Binding a GNAT family acetyltransferase from Robinsoniella

This site on a Robinsoniella GNAT family acetyltransferase mixes charged side chains, nonpolar patches and exposed backbone. A binder has to cover the greasy parts while supplying partners for the polar groups it takes away from water. All structures and binding outcomes here come from a structure prediction model, not from an assay.

Target sequence: MIDKKDIVNLNFLKKEACTGSYQGMRYKIELVGKVLIVSIWAGPYCSDVTPDEKKQFKEFEASDQSLDQVVDWLNEEYKNQEETWKQVTY

Starting minibinder, 94 residues: SLLLKRKVEALERRLDEVTSKESSPQEHKDLFAQAKEIGEAARREGAPKYVMNAFDDADNTAGVAAENGEPPDLLKKLAEAVGRFIRAAQYALQ

In silico complex, binder last:
């Protein structure tokens, strides 16, 4: 499962987006104003070269509690679409 | 480590040079080669996952750029990805 420690913190997010992957699921977390914009997509490619049409987006109001919610959502979507992520080849 | 910190600072200066003008595909390739050496060193030193994730994004972008004949838009995205790796590494080395 994705761990909150794999994700940086709000102080870092004020300066730079956080990206990562978990078993074929890629994700990006960015802070825009007071909103955390979170996206997921099937790898192997990074966000910059993946069209937005291939991504799912979810927004969270920015807070320390919201990072816990982001982690929960990432893990829920991993489980909900596990077969999609398993099909990713590298 | 102090050596890794100095290498990241040198990479930042190189990134600034490459992005301050319209740089050639070879200049972008050299930039990423330097970044790759540093990313591998960071992995050996046990850098936090968020640092290695940012490096993996740059590595992925370099691969896509190479496969597609190094078009200018992808080279710009590669430079931006290297920048994110540098900033993540600097944050970890504070």
């Amino acid at each position: 499962m994705i761990d909150k420690k794999d994700i940086v913190n709000l102080n870092f997010l004020k300066k730079e987006a956080c990206t990562g992957s978990y078993q074929g699921m890629r994700y990006k977390i960015e802070l825009v104003g007071k909103v955390l914009i979170v996206s997921i997509w099937a790898g192997p490619y990074c966000s910059d070269v993946t069209p937005d049409e291939k991504k799912q987006f979810k927004e969270f109001e920015a807070s320390d509690q919201s990072l816990d919610q982001v982690v929960d959502w990432l893990n829920e979507e991993y489980k909900n679409q596990e077969e999609t992520w398993k099909q990713v080849t590298y | 480590s102090l050596l890794l910190k100095r290498k990241v600072e040198a990479l930042e200066r190189r990134l600034d040079e490459v992005t301050s003008k319209e740089s050639s595909p070879q200049e972008h390739k050299d930039l990423f080669a330097q970044a790759k050496e540093i990313g591998e060193a960071a992995r050996r030193e046990g850098a936090p996952k968020y640092v290695m994730n940012a490096f993996d994004d740059a590595d992925n972008t370099a691969g896509v750029a190479a496969e597609n004949g190094e078009p200018p838009d992808l080279l710009k995205k590669l430079a931006e990805a290297v920048g994110r790796f540098i900033r993540a590494a600097q944050y970890a080395l504070q």

The binder faces the target with helices 3 and 4. From helix 3, Lys49 and Asp57 form salt bridges with target Asp6 and Arg26, respectively, while Asn53 hydrogen bonds to the backbone of target Thr19. From helix 4, Arg84 pairs with target Asp48, Arg87 pairs with target Glu16, and Tyr91 hydrogen bonds to target Asn9. Each design makes a change in the current lead, the best binder so far, and is compared with it.

Design 1. For p.Asn60Trp, binding to the target is computed to be weaker. Asn60, on helix 3, hydrogen bonds to the backbone of target Pro44 and Cys46 and rests against Tyr45. With tryptophan, the binder cannot be placed reliably. A bulky indole probably cannot replace a small amide that both donates and accepts hydrogen bonds. The starting design remains the current lead.

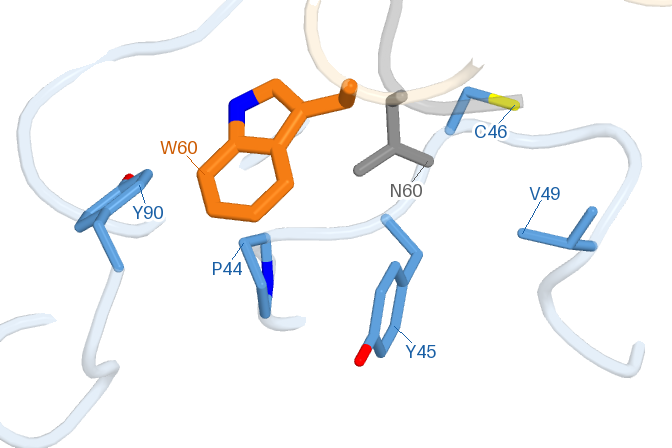
Binder change p.Asn60Trp, with the old side chain gray, the new one orange, and target residues, including Pro44, Tyr45 and Cys46, blue. These views use one predicted model apiece and draw its polar contacts as dashes; a bond that most other predictions lack is treated as absent in the text.

Design 2. Variant p.Tyr50Arg has far lower predicted affinity than the current lead. Tyr50, on helix 3, lies against target Val8, whereas the arginine variant has no dependable binding geometry. A charged group is presumably a poor match for this nonpolar neighbour, and tyrosine stays.

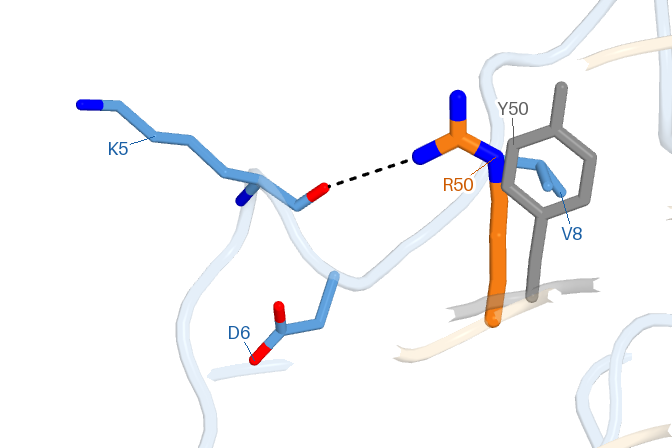
Binder change p.Tyr50Arg beside target Lys5, Asp6 and Val8.

Design 3. Given p.Glu12Lys, the model expects improved binding. Neither residue at this helix 1 position makes lasting contact with the target. Elsewhere, binder Tyr50 gains packing against target Phe12, and binder Asn60 against target Cys46. The charge reversal may act indirectly, though the contacts do not show how. This design becomes the current lead.

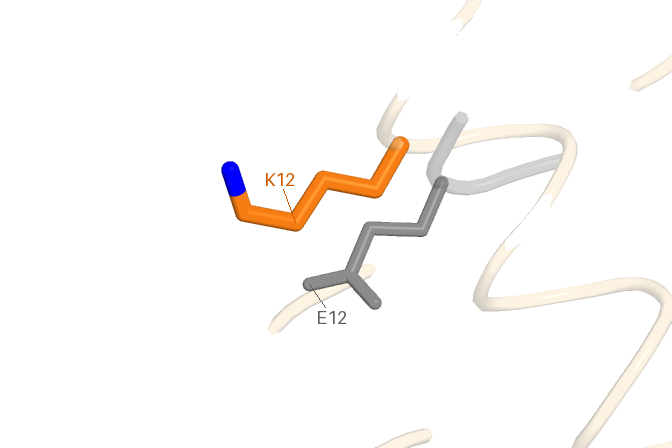
Binder change p.Glu12Lys, with no target residue near enough to draw.

Design 4. After p.Asp57Val, the modelled interface is plausibly far less stable. Asp57 pairs with target Arg26, hydrogen bonds to Thr19 and touches Cys46. Valine can make neither polar interaction, which may explain why no convincing complex emerges. Aspartate is retained.

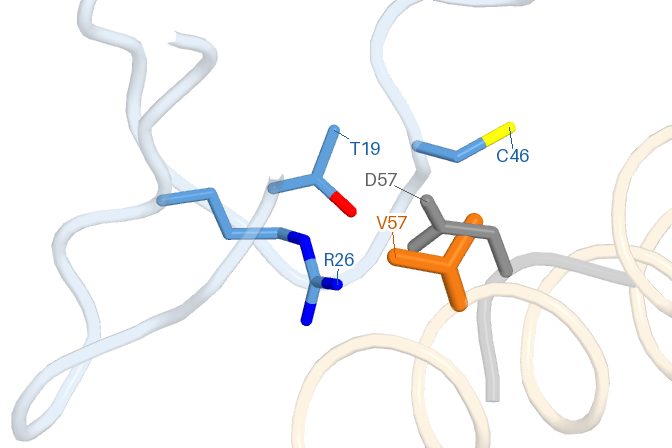
Binder change p.Asp57Val with target Thr19, Arg26 and Cys46.

Design 5. Computed binding for p.Val64Met is much weaker. Val64, on helix 3, nestles against target Tyr45 and Val49, but with methionine the binder's placement is uncertain. Both side chains are nonpolar, so the difficulty is probably methionine's length and flexibility. The current lead keeps valine.

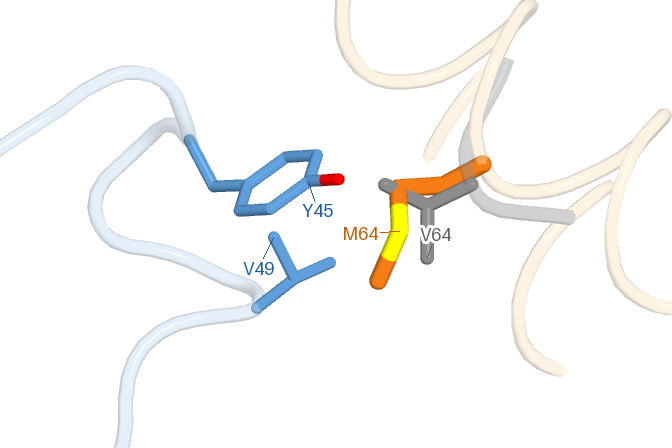
Binder change p.Val64Met next to target Tyr45 and Val49.

Design 6. Variant p.Lys77Tyr falls far below the current lead in predicted affinity. Lys77, on helix 4, hydrogen bonds to the backbone of target Asp48, while tyrosine instead leans on Asp48 and Val49. Binder Glu80 now sits near the like-charged target Asp48, and binder Asn53 and Asn60 lose some packing. The ring apparently cannot repay the lost bond and positive charge, so lysine stays.

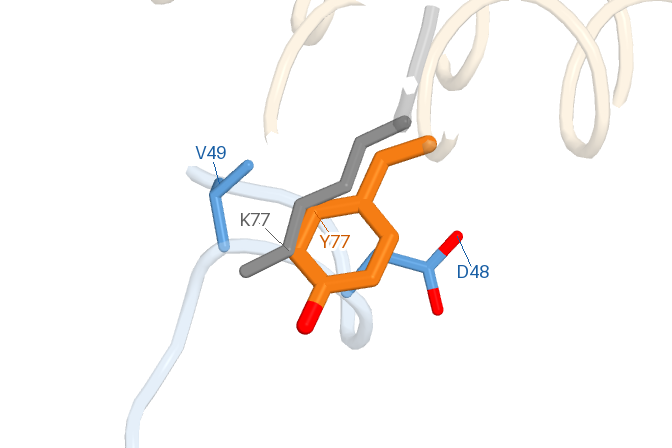
Binder change p.Lys77Tyr beside target Asp48 and Val49.

Design 7. With p.Thr61Asn, the model expects greatly diminished binding. Thr61, on helix 3, only grazes target Cys46, Asp48 and Val49. Asparagine adds a hydrogen bond to Asp48, but that bond may not cover the cost of stripping water from an amide and losing threonine's branched shape. The change is dropped.

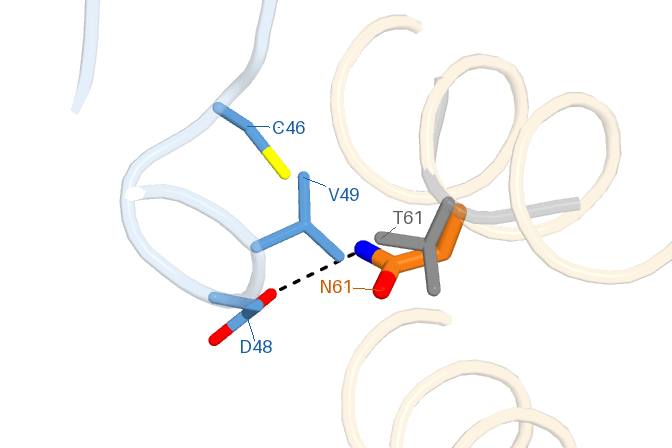
Binder change p.Thr61Asn with target Cys46, Asp48 and Val49.

Design 8. The predicted interface after p.Leu3Met is plausibly more stable. This helix 1 position has no persistent target contact with either nonpolar side chain, so the contacts leave the gain unexplained. Met3 joins Lys12 in the current lead.

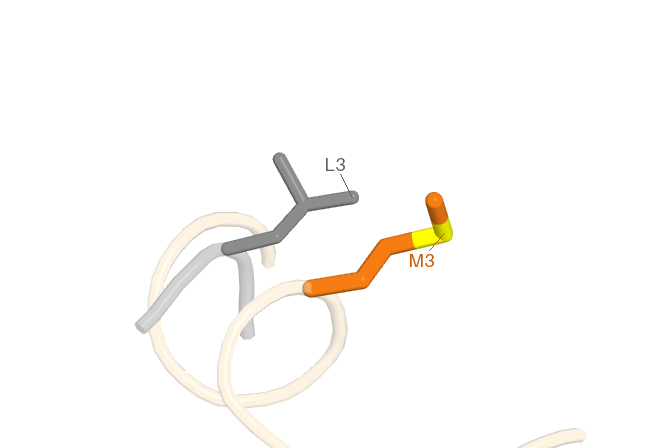
Binder change p.Leu3Met, with no target residue close enough to show.

Design 9. For p.Leu74Gln, the computation gives much weaker binding. Leu74, on helix 4, just brushes target Val49, and the glutamine variant yields no trustworthy arrangement. So light a contact hardly explains the loss, although leucine might also support the binder's own fold. Leucine is kept.

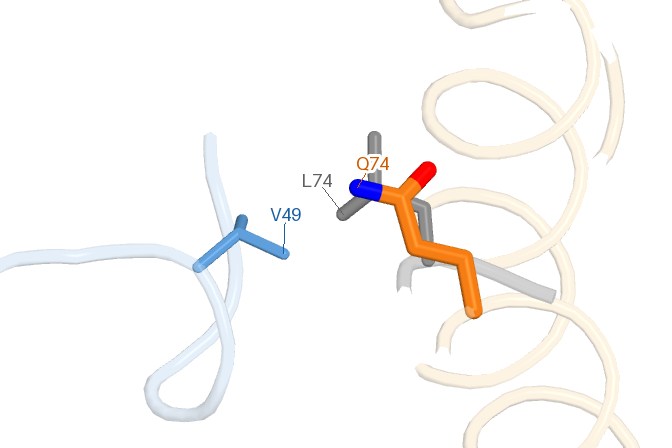
Binder change p.Leu74Gln near target Val49.

Design 10. Variant p.Ala88Glu has far lower modelled affinity than the current lead. Ala88, on helix 4, sits against target Phe12, and with glutamate the complex is poorly defined. A larger, charged side chain probably suits neither that aromatic ring nor the nearby target Glu16. Alanine remains.

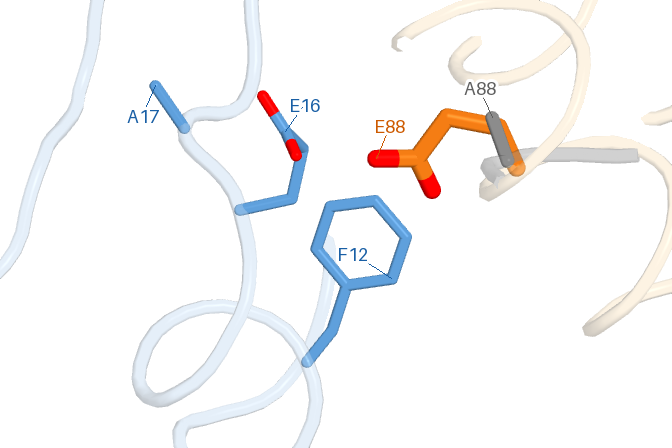
Binder change p.Ala88Glu, laid onto the earlier design's pose, with target Phe12, Glu16 and Ala17.

Design 11. Given p.Ala81Arg, binding is expected to be sharply diminished. Ala81, on helix 4, makes only glancing contact with target Asp48. Arginine could in principle pair with that acid, yet the model finds no reliable way to seat the variant, perhaps for lack of room. The current lead is unchanged.

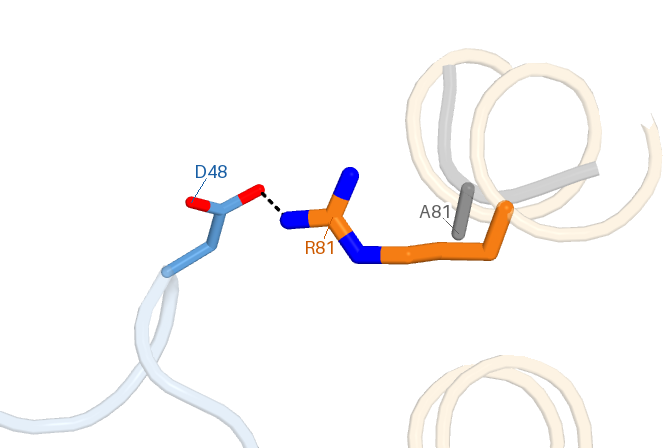
Binder change p.Ala81Arg near target Asp48.

Design 12. After p.Tyr50Gln, the computed interface is plausibly much less stable. Tyr50 contacts target Val8 and Phe12 in the current lead. Glutamine reaches both too, and binder Thr61 gains packing against target Val49. Having the same neighbours seems insufficient when a polar amide replaces a broad aromatic face. Tyrosine is retained.

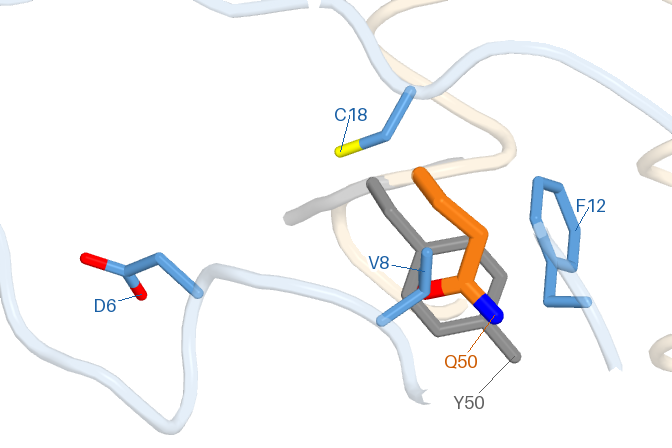
Binder change p.Tyr50Gln with target Asp6, Val8, Phe12 and Cys18.

Design 13. Binding with p.Tyr50Ile is computed to be far weaker. Isoleucine keeps the contact with target Val8, but both this position and binder Ala88 lose touch with target Phe12, while binder Arg84 gains a salt bridge to target Glu16. Together with the arginine and glutamine results, this suggests that the ring matters beyond simple hydrophobicity. Tyr50 stays.

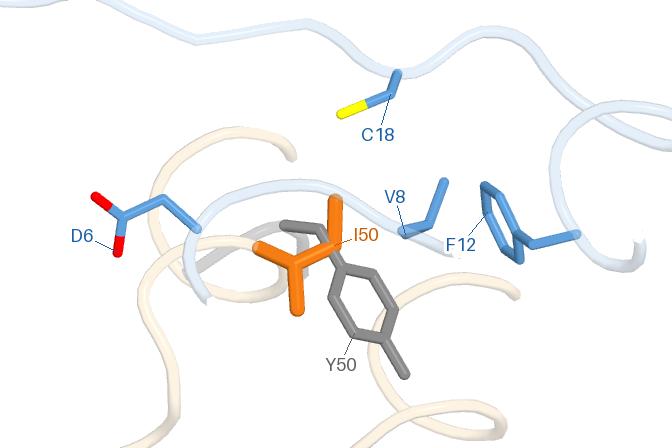
Binder change p.Tyr50Ile with target Asp6, Val8, Phe12 and Cys18.

Design 14. Variant p.Thr61Val has higher predicted affinity than the current lead. Threonine here skims target Cys46 and Val49, whereas valine settles against Asp48. Valine keeps the branched shape and trades a hydroxyl for a methyl group. Given the asparagine result, this spot appears to prefer compact nonpolar packing to an extra hydrogen bond. Val61 is carried forward.

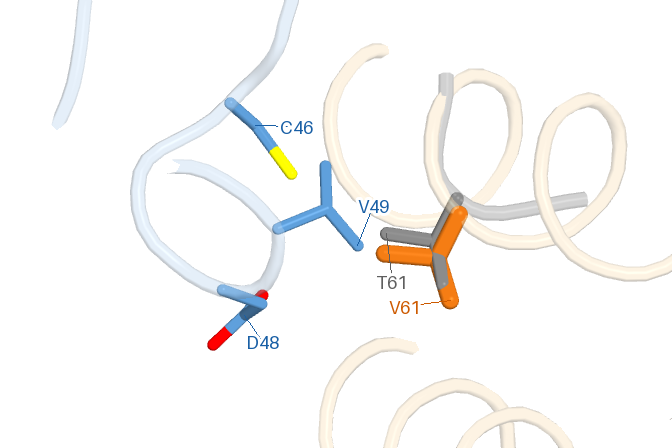
Binder change p.Thr61Val beside target Cys46, Asp48 and Val49.

Design 15. With p.Arg84Lys, the model expects diminished binding. Lysine preserves arginine's packing against target Glu16 and its salt bridge to Asp48, but lies close to the positive target Lys28. Binder Val61 also loses its contact with target Asp48. Repulsion and looser packing may both contribute, and arginine is kept.

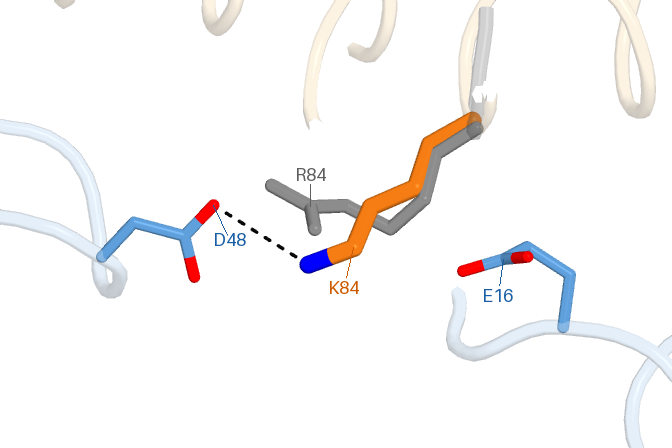
Binder change p.Arg84Lys with target Glu16 and Asp48.

Design 16. The modelled interface after p.Asp57Glu is plausibly far less stable. Glutamate still hydrogen bonds to target Thr19 and packs against it and Cys46, but it loses the Arg26 salt bridge and approaches the negative Asp48. Binder Val61 loses its target contact as well. One extra methylene seems to misplace the charge, so aspartate stays.

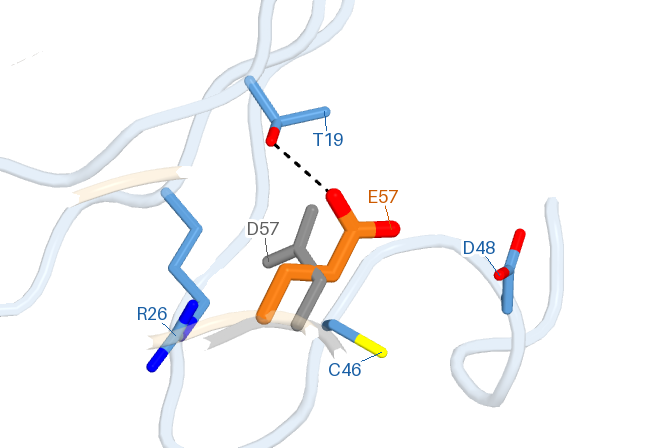
Binder change p.Asp57Glu with target Thr19, Arg26, Cys46 and Asp48.

The best design of the series carries p.Leu3Met/p.Glu12Lys/p.Thr61Val, and its predicted binding is far better than that of the starting design.

Final sequence: SLMLKRKVEALKRRLDEVTSKESSPQEHKDLFAQAKEIGEAARREGAPKYVMNAFDDADNVAGVAAENGEPPDLLKKLAEAVGRFIRAAQYALQ

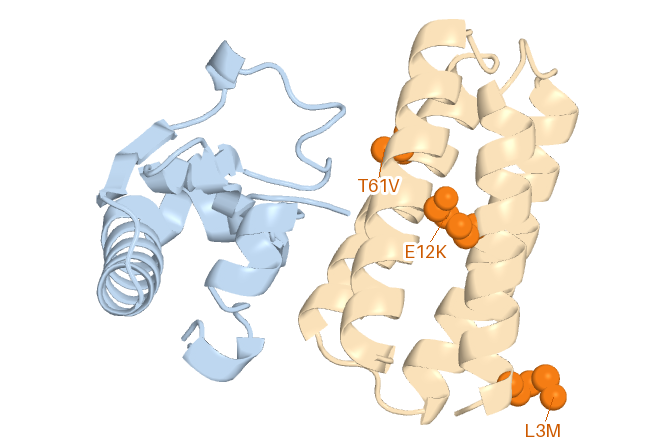
The whole final complex, with the target pale blue, the binder pale orange, and the side chains of p.Leu3Met/p.Glu12Lys/p.Thr61Val as orange spheres.

On binder helix 3, the predictions favor an aromatic ring at 50 against target Val8 and Phe12, a short acid at 57 for target Thr19 and Arg26, and a small amide at 60 for the target's loop backbone. Compact, branched nonpolar residues at 61 and 64 suit the loop around target Tyr45, Asp48 and Val49.

On helix 4, they favor lysine at 77 and arginine at 84 facing target Asp48, with leucine at 74 and small alanines at 81 and 88. Binder Lys49, Asn53, Arg87 and Tyr91 also carry contacts, but no alternatives are tested there. Away from the interface, binder Met3 and Lys12 are preferred for unclear reasons.

The predictions argue against adding bulk where small side chains meet the target, replacing nonpolar contacts with polar groups, and bringing like charges near target Asp48 or Lys28. Above all, they favor side chains that match this site in length and shape as well as in charge.